The surface this antibody covers is mostly helical, and it mixes greasy patches with charged ones. Alanines and leucines lie near acidic and basic side chains, and short loops at the edges add polar groups. The target is a putative HsdR-family type I site-specific deoxyribonuclease from Bacillaceae, perhaps only one domain of it. Enzymes of this family cut DNA. Every structure and ranking here is computed, not measured, and may be mistaken.

Target sequence: MIPNRLQYPFYQLFQQLLPDEEHKDAIDALTHLVTDIIAEESLAIDWVNKEDVKREMRKKIKKQLRASIIPKDQLESVTQQIMSLAMVHYKR

Starting antibody, heavy and light variable domains: VH: QVQLVQSGAEVKKPGASVKVSCKASGYTSTRYIIHWVRQAPGQGLEWMGEIRASNGDTNYNEKFKSRVTMTRDTSTSTVYMELSSLRSEDTAVYYCARFLGGLGHDLWGQGTTVTVSS VL: DIQMTQSPSSLSASVGDRVTITCRASQGIDFYLAWYQQKPGKAPKLLIYSTDRLQTGVPSRFSGSGSGTDFTFTISSLQPEDIATYYCQQRDDYPLTFGQGTKLEIK

The two are predicted to dock like this:
Amino acid sequence: MIPNRLQYPFYQLFQQLLPDEEHKDAIDALTHLVTDIIAEESLAIDWVNKEDVKREMRKKIKKQLRASIIPKDQLESVTQQIMSLAMVHYKR
Amino acid sequence: QVQLVQSGAEVKKPGASVKVSCKASGYTSTRYIIHWVRQAPGQGLEWMGEIRASNGDTNYNEKFKSRVTMTRDTSTSTVYMELSSLRSEDTAVYYCARFLGGLGHDLWGQGTTVTVSS
Amino acid sequence: DIQMTQSPSSLSASVGDRVTITCRASQGIDFYLAWYQQKPGKAPKLLIYSTDRLQTGVPSRFSGSGSGTDFTFTISSLQPEDIATYYCQQRDDYPLTFGQGTKLEIK
């Protein structure tokens, strides 16, 4: 559906990572958390080609995931997957 | 029904230790973080630290770091908070709360009253 | 440590009134702020997370706004069951810190 198109890929990522029904509210919250960071940081024009913007976005996402229920040994992989989705779906 | 059930009230003398338990029921996963928050009589809320249920990793508020130990027992789905060298100002209600990152503390135990008096 | 200062410390309002509570952080915390309700003798209850997102089952009369250092919690039409103490709480950096609380009473 068009209303959630930007969030849906991130929602799917978190569903795969946290498949248990008891994590449904956590998946929603993590999806909002990540997409809020991306929406704010992607305001720079042509940000996908700007290393300083990408570095700051990655740093903010990783900081928040580190405090979350995402396993520590998956932080780098999950952060990279989120960055890849951001560059595809939030390209300006 | 998912809930956190804490051990009962404690009365202690200064210099003693207290160990409060927090049992999770209704969970099928160990992917959660338990935070400990205390509230002195008539006062606000104070974060003491956290323990990650999946691996036992801890992060303590520096104010308590020399006196607090948080542990877990995965076989009983229980976490523990132990506070040593008790003082009268440690008199408080101690809460455990589930922290789901991005969401906050969405589930709280009923609280455990610890009274420190001579 | 990030200090969270709530205002006012207490207030009294009538049923149906619009109630506003503010929370100020001693440094920028982006959007990483939650609001909790605590009734006497009970554990806190999460109402709002990430500044403006309502927790499941929370009535729509509750709302939040703000960013950076200045945040607002609003009850659009006060109900009798809203008598409680309200706390803001930041989770941008360790240690997690709460505001001192705002006690809300009905006139």
């Amino acid at each position: 559906m068009i209303p959630n198109r930007l969030q849906y890929p991130f929602y799917q990522l978190f569903q795969q990572l946290l498949p248990d029904e008891e994590h449904k509210d956590a998946i929603d919250a993590l999806t909002h958390l990540v997409t809020d960071i991306i929406a704010e940081e992607s305001l720079a024009i042509d940000w996908v080609n700007k290393e300083d913007v990408k570095r700051e976005m990655r740093k903010k996402i990783k900081k928040q995931l580190r405090a979350s229920i995402i396993p520590k040994d998956q932080l780098e992989s999950v952060t990279q997957q989120i960055m890849s989705l951001a560059m595809v779906h939030y390209k300006r | 029904q998912v809930q956190l059930v804490q051990s009962g009230a404690e009365v202690k003398k200064p210099g003693a230790s207290v160990k409060v338990s927090c049992k999770a029921s209704g969970y099928t996963s160990t992917r959660y973080i338990i935070h400990w928050v205390r509230q002195a009589p008539g006062q606000g809320l104070e974060w003491m630290g956290e323990i990650r249920a999946s691996n036992g990793d801890t992060n303590y508020n520096e104010k308590f770091k020399s006196r607090v130990t948080m542990t877990r027992d995965t076989s009983t789905s229980t976490v523990y908070m132990e506070l040593s060298s008790l003082r009268s100002e440690d008199t408080a209600v101690y809460y455990c709360a589930r922290f789901l990152g991005g969401l906050g503390h969405d589930l709280w135990g009923q609280g455990t009253t610890v009274t420190v008096s001579s | 440590d990030i200090q969270m200062t709530q205002s006012p410390s207490s207030l009294s309002a009538s049923v149906g009134d619009r109630v506003t509570i503010t929370c100020r952080a001693s440094q920028g915390i982006d959007f990483y702020l939650a609001w909790y309700q605590q009734k006497p003798g009970k554990a806190p209850k999460l109402l709002i997370y990430s500044t403006d997102r309502l927790q499941t089952g929370v009535p729509s009369r509750f709302s939040g706004s703000g960013s950076g250092t200045d945040f607002t919690f609003t009850i659009s039409s006060l109900q009798p069951e809203d008598i409680a103490t309200y706390y803001c709480q930041q989770r941008d950096d360790y240690p997690l810190t709460f505001g001192q609380g705002t006690k809300l009473e009905i006139k």

Residues are numbered sequentially along each chain. In the starting model, the heavy chain's first loop meets the target's E22 and H23, its second loop reaches R66, S68 and K72, and its third lies over A26, A29 and I69. The light chain covers H32, D36, K63 and Q64. Each candidate below changes the parent, meaning the best design so far.

Problem: The first candidate makes the swap G to A at position 101 of the heavy chain, in the third loop. G101 has no side chain to offer and only grazes the target's L30, A67, S68 and I69. What does one added methyl group do?

Solution: The predicted effect is positive and large, so A101 joins the parent. A101 now rests against the target's S68. Elsewhere, heavy S29 hydrogen-bonds to E22, heavy R98 pairs with D25 and light D30 pairs with K60, while heavy L103 and light Y49 let go of A29. A small greasy group probably adds contact here without demanding much room.

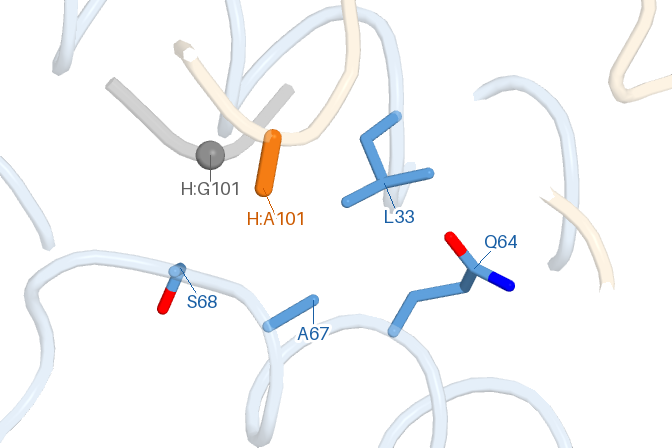
Heavy G101A beside the target's L33, Q64, A67 and S68, with the old side chain in gray, the new one in orange and the target in blue. Throughout, dashed lines are the polar contacts of just the one model drawn; the discussion ignores those that don't recur across predictions.

Problem: Two heavy-chain swaps come together: D to Q at position 57, in the second loop, and A to P at position 101. D57 forms a salt bridge with the target's K72, and A101 rests on S68. How does the pair rank?

Solution: It ranks far worse, and the parent stays. The model settles on no reliable placement, so the new contacts are unknown. Q57 has no charge to offer K72, which may hurt, but the two swaps cannot be judged separately.

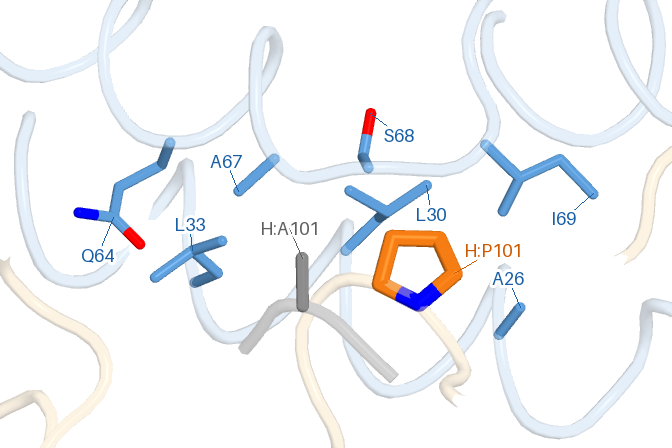
Heavy A101P near the target's A26, L30, L33, Q64, A67, S68 and I69.

Problem: This candidate pairs R to K at heavy position 98 with Y to F at light position 94, both in third loops. R98 holds a salt bridge to the target's D25, while Y94 lightly touches A67. Is a positive charge at 98 enough?

Solution: Predicted affinity is much lower, and neither swap is kept. K98 and F94 both lack a lasting contact with the target, and light R91 loses its hydrogen bond to Q64. Lysine keeps the charge but is shaped differently from arginine, and that may cost the link to D25. The share owed to F94 stays open.

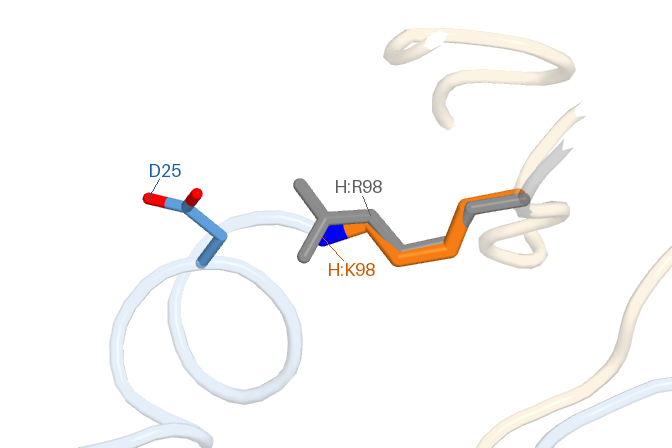
Heavy R98K facing the target's D25.

Problem: In the light chain's second loop, Q becomes E at position 55. Q55 has no lasting contact with the target. Can a swap there matter?

Solution: The predicted effect is negative and large, so Q55 remains. The model gives no trustworthy placement for E55. The swap adds a negative charge, but the contacts do not explain the result.

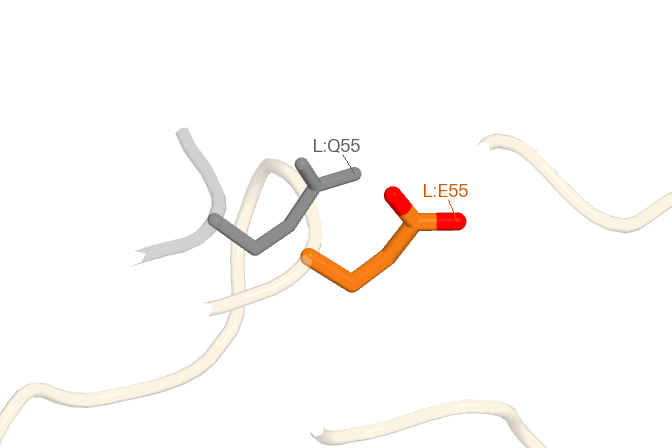
Light Q55E, with no target residue close enough to be drawn.

Problem: The swap is S to Y at heavy position 29, in the first loop. S29 sits against the target's E22, bonding to it through both backbone and side chain, and also hydrogen-bonds to H23. Would a large aromatic ring do better?

Solution: This candidate ranks worse than the parent and is dropped. Y29 keeps none of those contacts. Heavy R31 gains a hydrogen bond to H23 but no longer packs against L18. Tyrosine is probably too bulky for the place that serine fills.

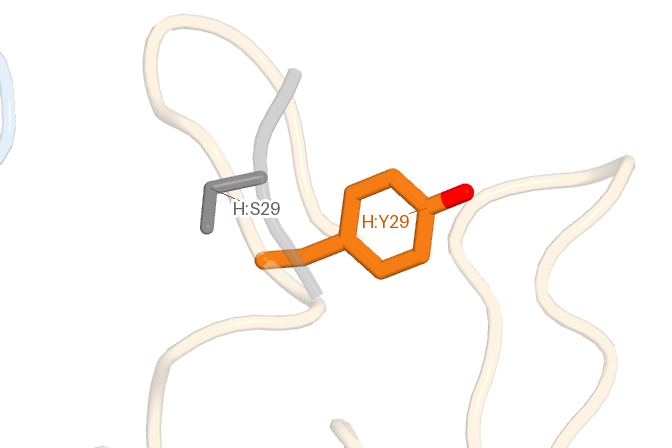
Heavy S29Y, with the old binder laid onto the new pose and no target residue close enough to be drawn.

Problem: Two positions earlier on the heavy chain, Y becomes T at position 27. Y27 lays its ring against the target's E22. What happens when a small polar side chain takes over?

Solution: Predicted affinity is lower, and Y27 stays. T27 does hydrogen-bond to E22, but its neighbor, heavy T28, loses both its backbone and side-chain bonds to that same residue. The smaller side chain likely covers E22 less well, and the new bond does not appear to make up for the losses.

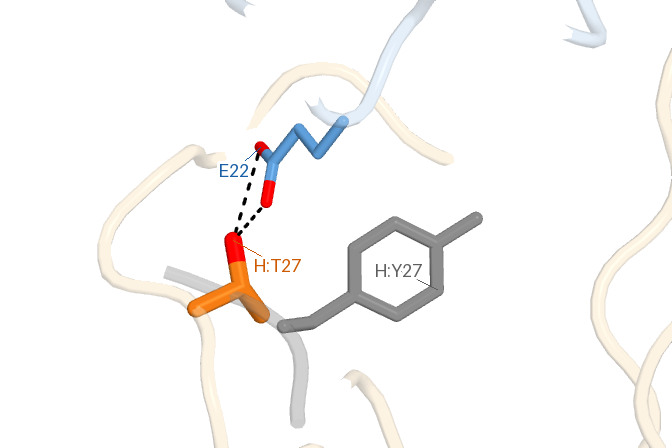
Heavy Y27T at the target's E22.

Problem: Now F becomes V at heavy position 99, in the third loop. F99 touches the target's A67 only lightly. Does trimming an aromatic ring to a smaller greasy group change much?

Solution: The candidate ranks worse, so F99 is retained. V99 merely skims I69. Around it, heavy A101 moves from S68 to A26, and heavy L103 picks up A29 and L33, but heavy R31 leaves H23 and heavy R98 loses its salt bridge to D25. The extra greasy contact probably does not repay the lost charge pair.

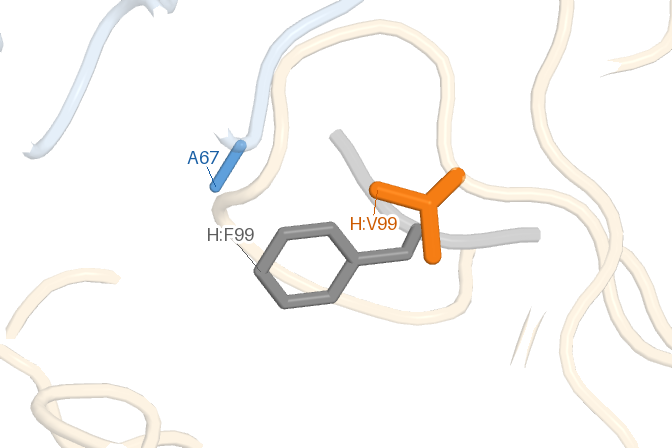
Heavy F99V near the target's A67.

Problem: Position 101 of the heavy chain returns, this time with A to F. A101 rests on the target's S68. Can a large ring use the same spot?

Solution: The predicted effect is strongly negative, and A101 holds its place. No dependable pose emerges, so F101's contacts cannot be read. Phenylalanine is much larger than alanine, and there is likely too little room for it.

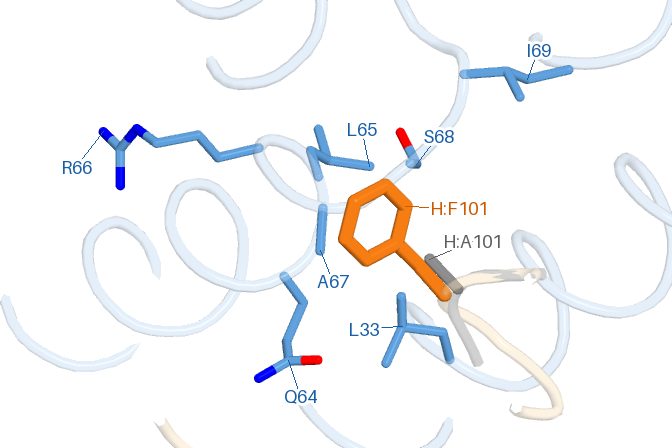
Heavy A101F, laid onto the earlier design's pose, near the target's L33, Q64, L65, R66, A67, S68 and I69.

Problem: In the heavy chain's first loop, I becomes T at position 33. I33 packs against the target's S68 and I69. Is a polar side chain welcome there?

Solution: It ranks far worse, and the parent is unchanged. The model cannot place this candidate with confidence. Threonine is smaller and more polar than isoleucine, so it probably makes a poorer partner for I69.

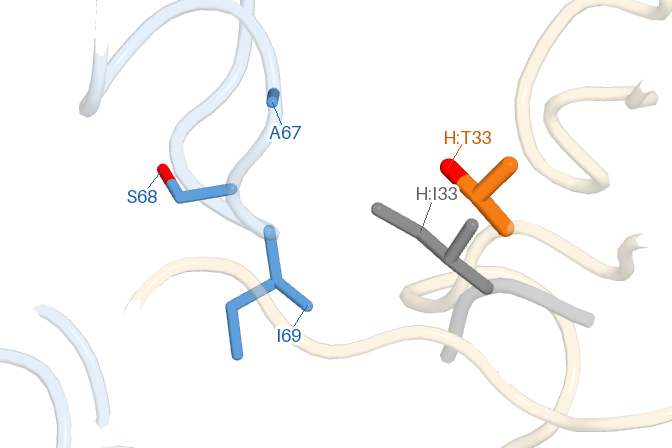
Heavy I33T near the target's A67, S68 and I69.

Problem: On the light chain, R becomes L at position 91, in the third loop. R91 hydrogen-bonds to the target's Q64. What does giving up that bond do?

Solution: Predicted affinity is higher, and L91 enters the parent. The contacts do not explain the gain, since L91 has no lasting hold on the target. One possibility is charge: the neighboring light D92 pairs with the target's K63, and a positive arginine may sit uneasily near that lysine.

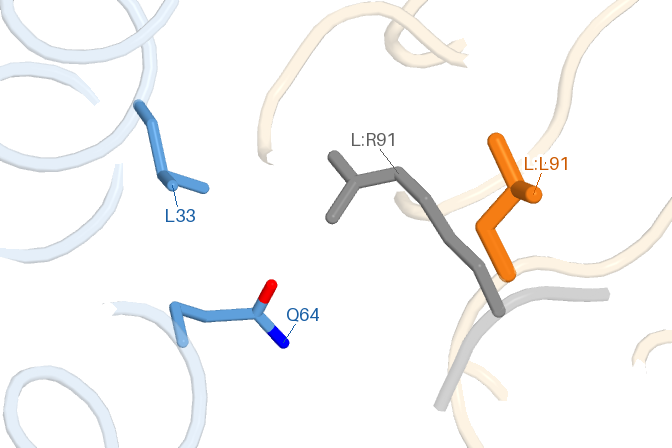
Light R91L near the target's L33 and Q64.

Problem: Heavy position 33 is tested again, now with I to V. I33 still packs on the target's S68 and I69, and valine is greasy too, only smaller. Is that close enough?

Solution: The candidate ranks worse, and I33 stays. V33 keeps I69 but loses S68. The shorter side chain probably fills the site less completely.

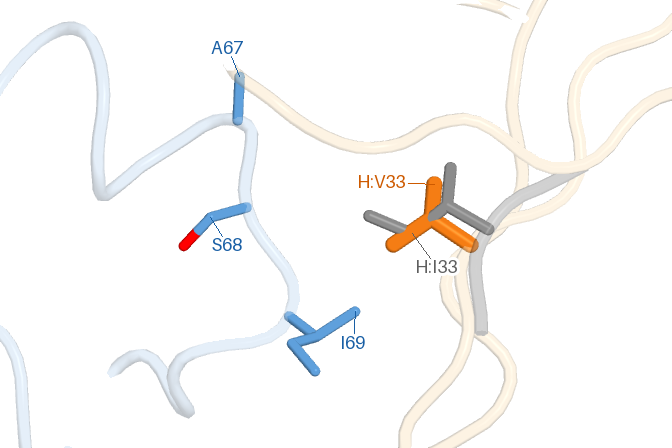
Heavy I33V near the target's A67, S68 and I69.

Problem: Heavy position 27 also comes back, with Y to H. Y27 packs on the target's E22. Can a smaller aromatic ring replace tyrosine?

Solution: The predicted effect is negative, so the swap is not kept. H27 makes only slight contact with E22, although the backbone of heavy R31 gains a hydrogen bond to H23. As with threonine, the smaller side chain likely covers E22 less well.

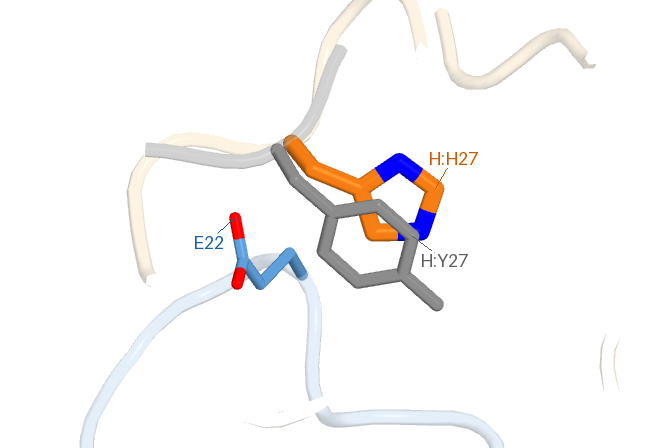
Heavy Y27H at the target's E22.

Problem: Late in the heavy chain's third loop, D becomes T at position 106. D106 lies close to the target's D25, and two negative charges should repel. Does removing one of them help?

Solution: Predicted affinity is much lower, and D106 remains. T106 has no lasting target contact, though heavy L103 gains packing on A29. The contacts do not account for the drop. D106 may matter more within the antibody than against the target.

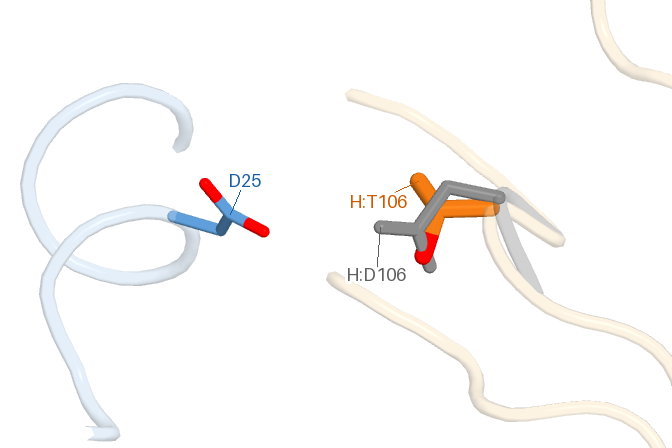
Heavy D106T near the target's D25.

Problem: Two heavy-chain swaps arrive together: T to I at position 28, in the first loop, and G to T at position 102, in the third. T28 bonds to the target's E22 through backbone and side chain, and G102 grazes A29 and L33. How does the pair fare?

Solution: It ranks far worse, and neither swap is carried forward. The pose is too uncertain to show new contacts. I28 cannot hydrogen-bond to E22 through its side chain, which may contribute, but the effect of T102 cannot be separated out.

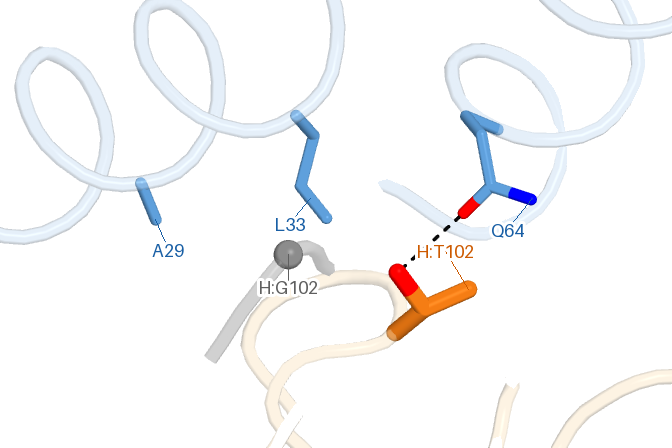
Heavy G102T near the target's A29, L33 and Q64.

Problem: This candidate joins T to N at heavy position 30 with Y to L at light position 32, both in first loops. T30 has no lasting target contact, while Y32 packs on the target's Q64. What does the combination do?

Solution: The predicted effect is positive, and both swaps are kept. N30 still makes no lasting contact, and L32 only brushes L33 and Q64. Nearby, light F31 now packs on L33 and light Y49 hydrogen-bonds to H32, while light R53 loses its bond to H32 and light D30 comes close to the like-charged E40. The gain may come from the light chain resettling, but neither swap can claim it alone.

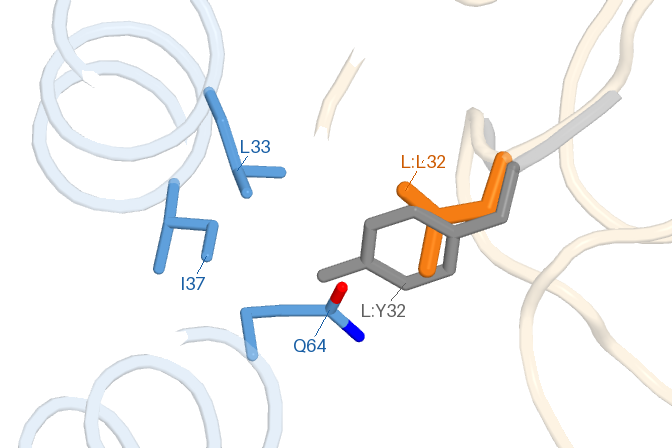
Light Y32L near the target's L33, I37 and Q64.

The last parent is the best design overall, and it ranks far better than the start. It carries A101 and N30 on the heavy chain, and L91 and L32 on the light chain.

Final antibody, heavy and light variable domains: VH: QVQLVQSGAEVKKPGASVKVSCKASGYTSNRYIIHWVRQAPGQGLEWMGEIRASNGDTNYNEKFKSRVTMTRDTSTSTVYMELSSLRSEDTAVYYCARFLAGLGHDLWGQGTTVTVSS VL: DIQMTQSPSSLSASVGDRVTITCRASQGIDFLLAWYQQKPGKAPKLLIYSTDRLQTGVPSRFSGSGSGTDFTFTISSLQPEDIATYYCQQLDDYPLTFGQGTKLEIK

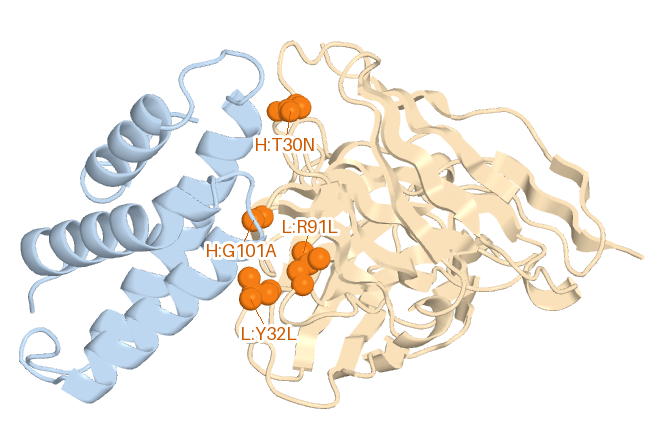
The whole final complex, with the target in pale blue, the binder in pale orange and the side chains that differ from the start as orange spheres.

What does this target want from a binder? Around E22, the predictions favor a heavy first loop with tyrosine at 27 and small serine at 29. T28 also bonds there, though its only test came alongside another swap. Against S68 and I69, they favor isoleucine at heavy 33, with both a smaller greasy residue and a polar one ranking worse. At heavy 101 they favor alanine: glycine ranks lower, phenylalanine far lower, and proline fails in a paired test.

Charges need partners. Heavy R98 faces D25, heavy D57 faces K72, light R53 faces D36, and light D30 and D92 face K60 and K63. The evidence for R98 and D57 comes from paired swaps, and the three light-chain residues are never varied, so these remain reasonable expectations. Heavy F99 is best left aromatic and large.

On the light chain, the predictions favor leucine over arginine at 91, and they accept leucine at 32 in company with heavy N30. They also advise against disturbing light Q55 or heavy D106, even though the contacts do not show why. A residue that seems idle, or even badly placed, can still matter.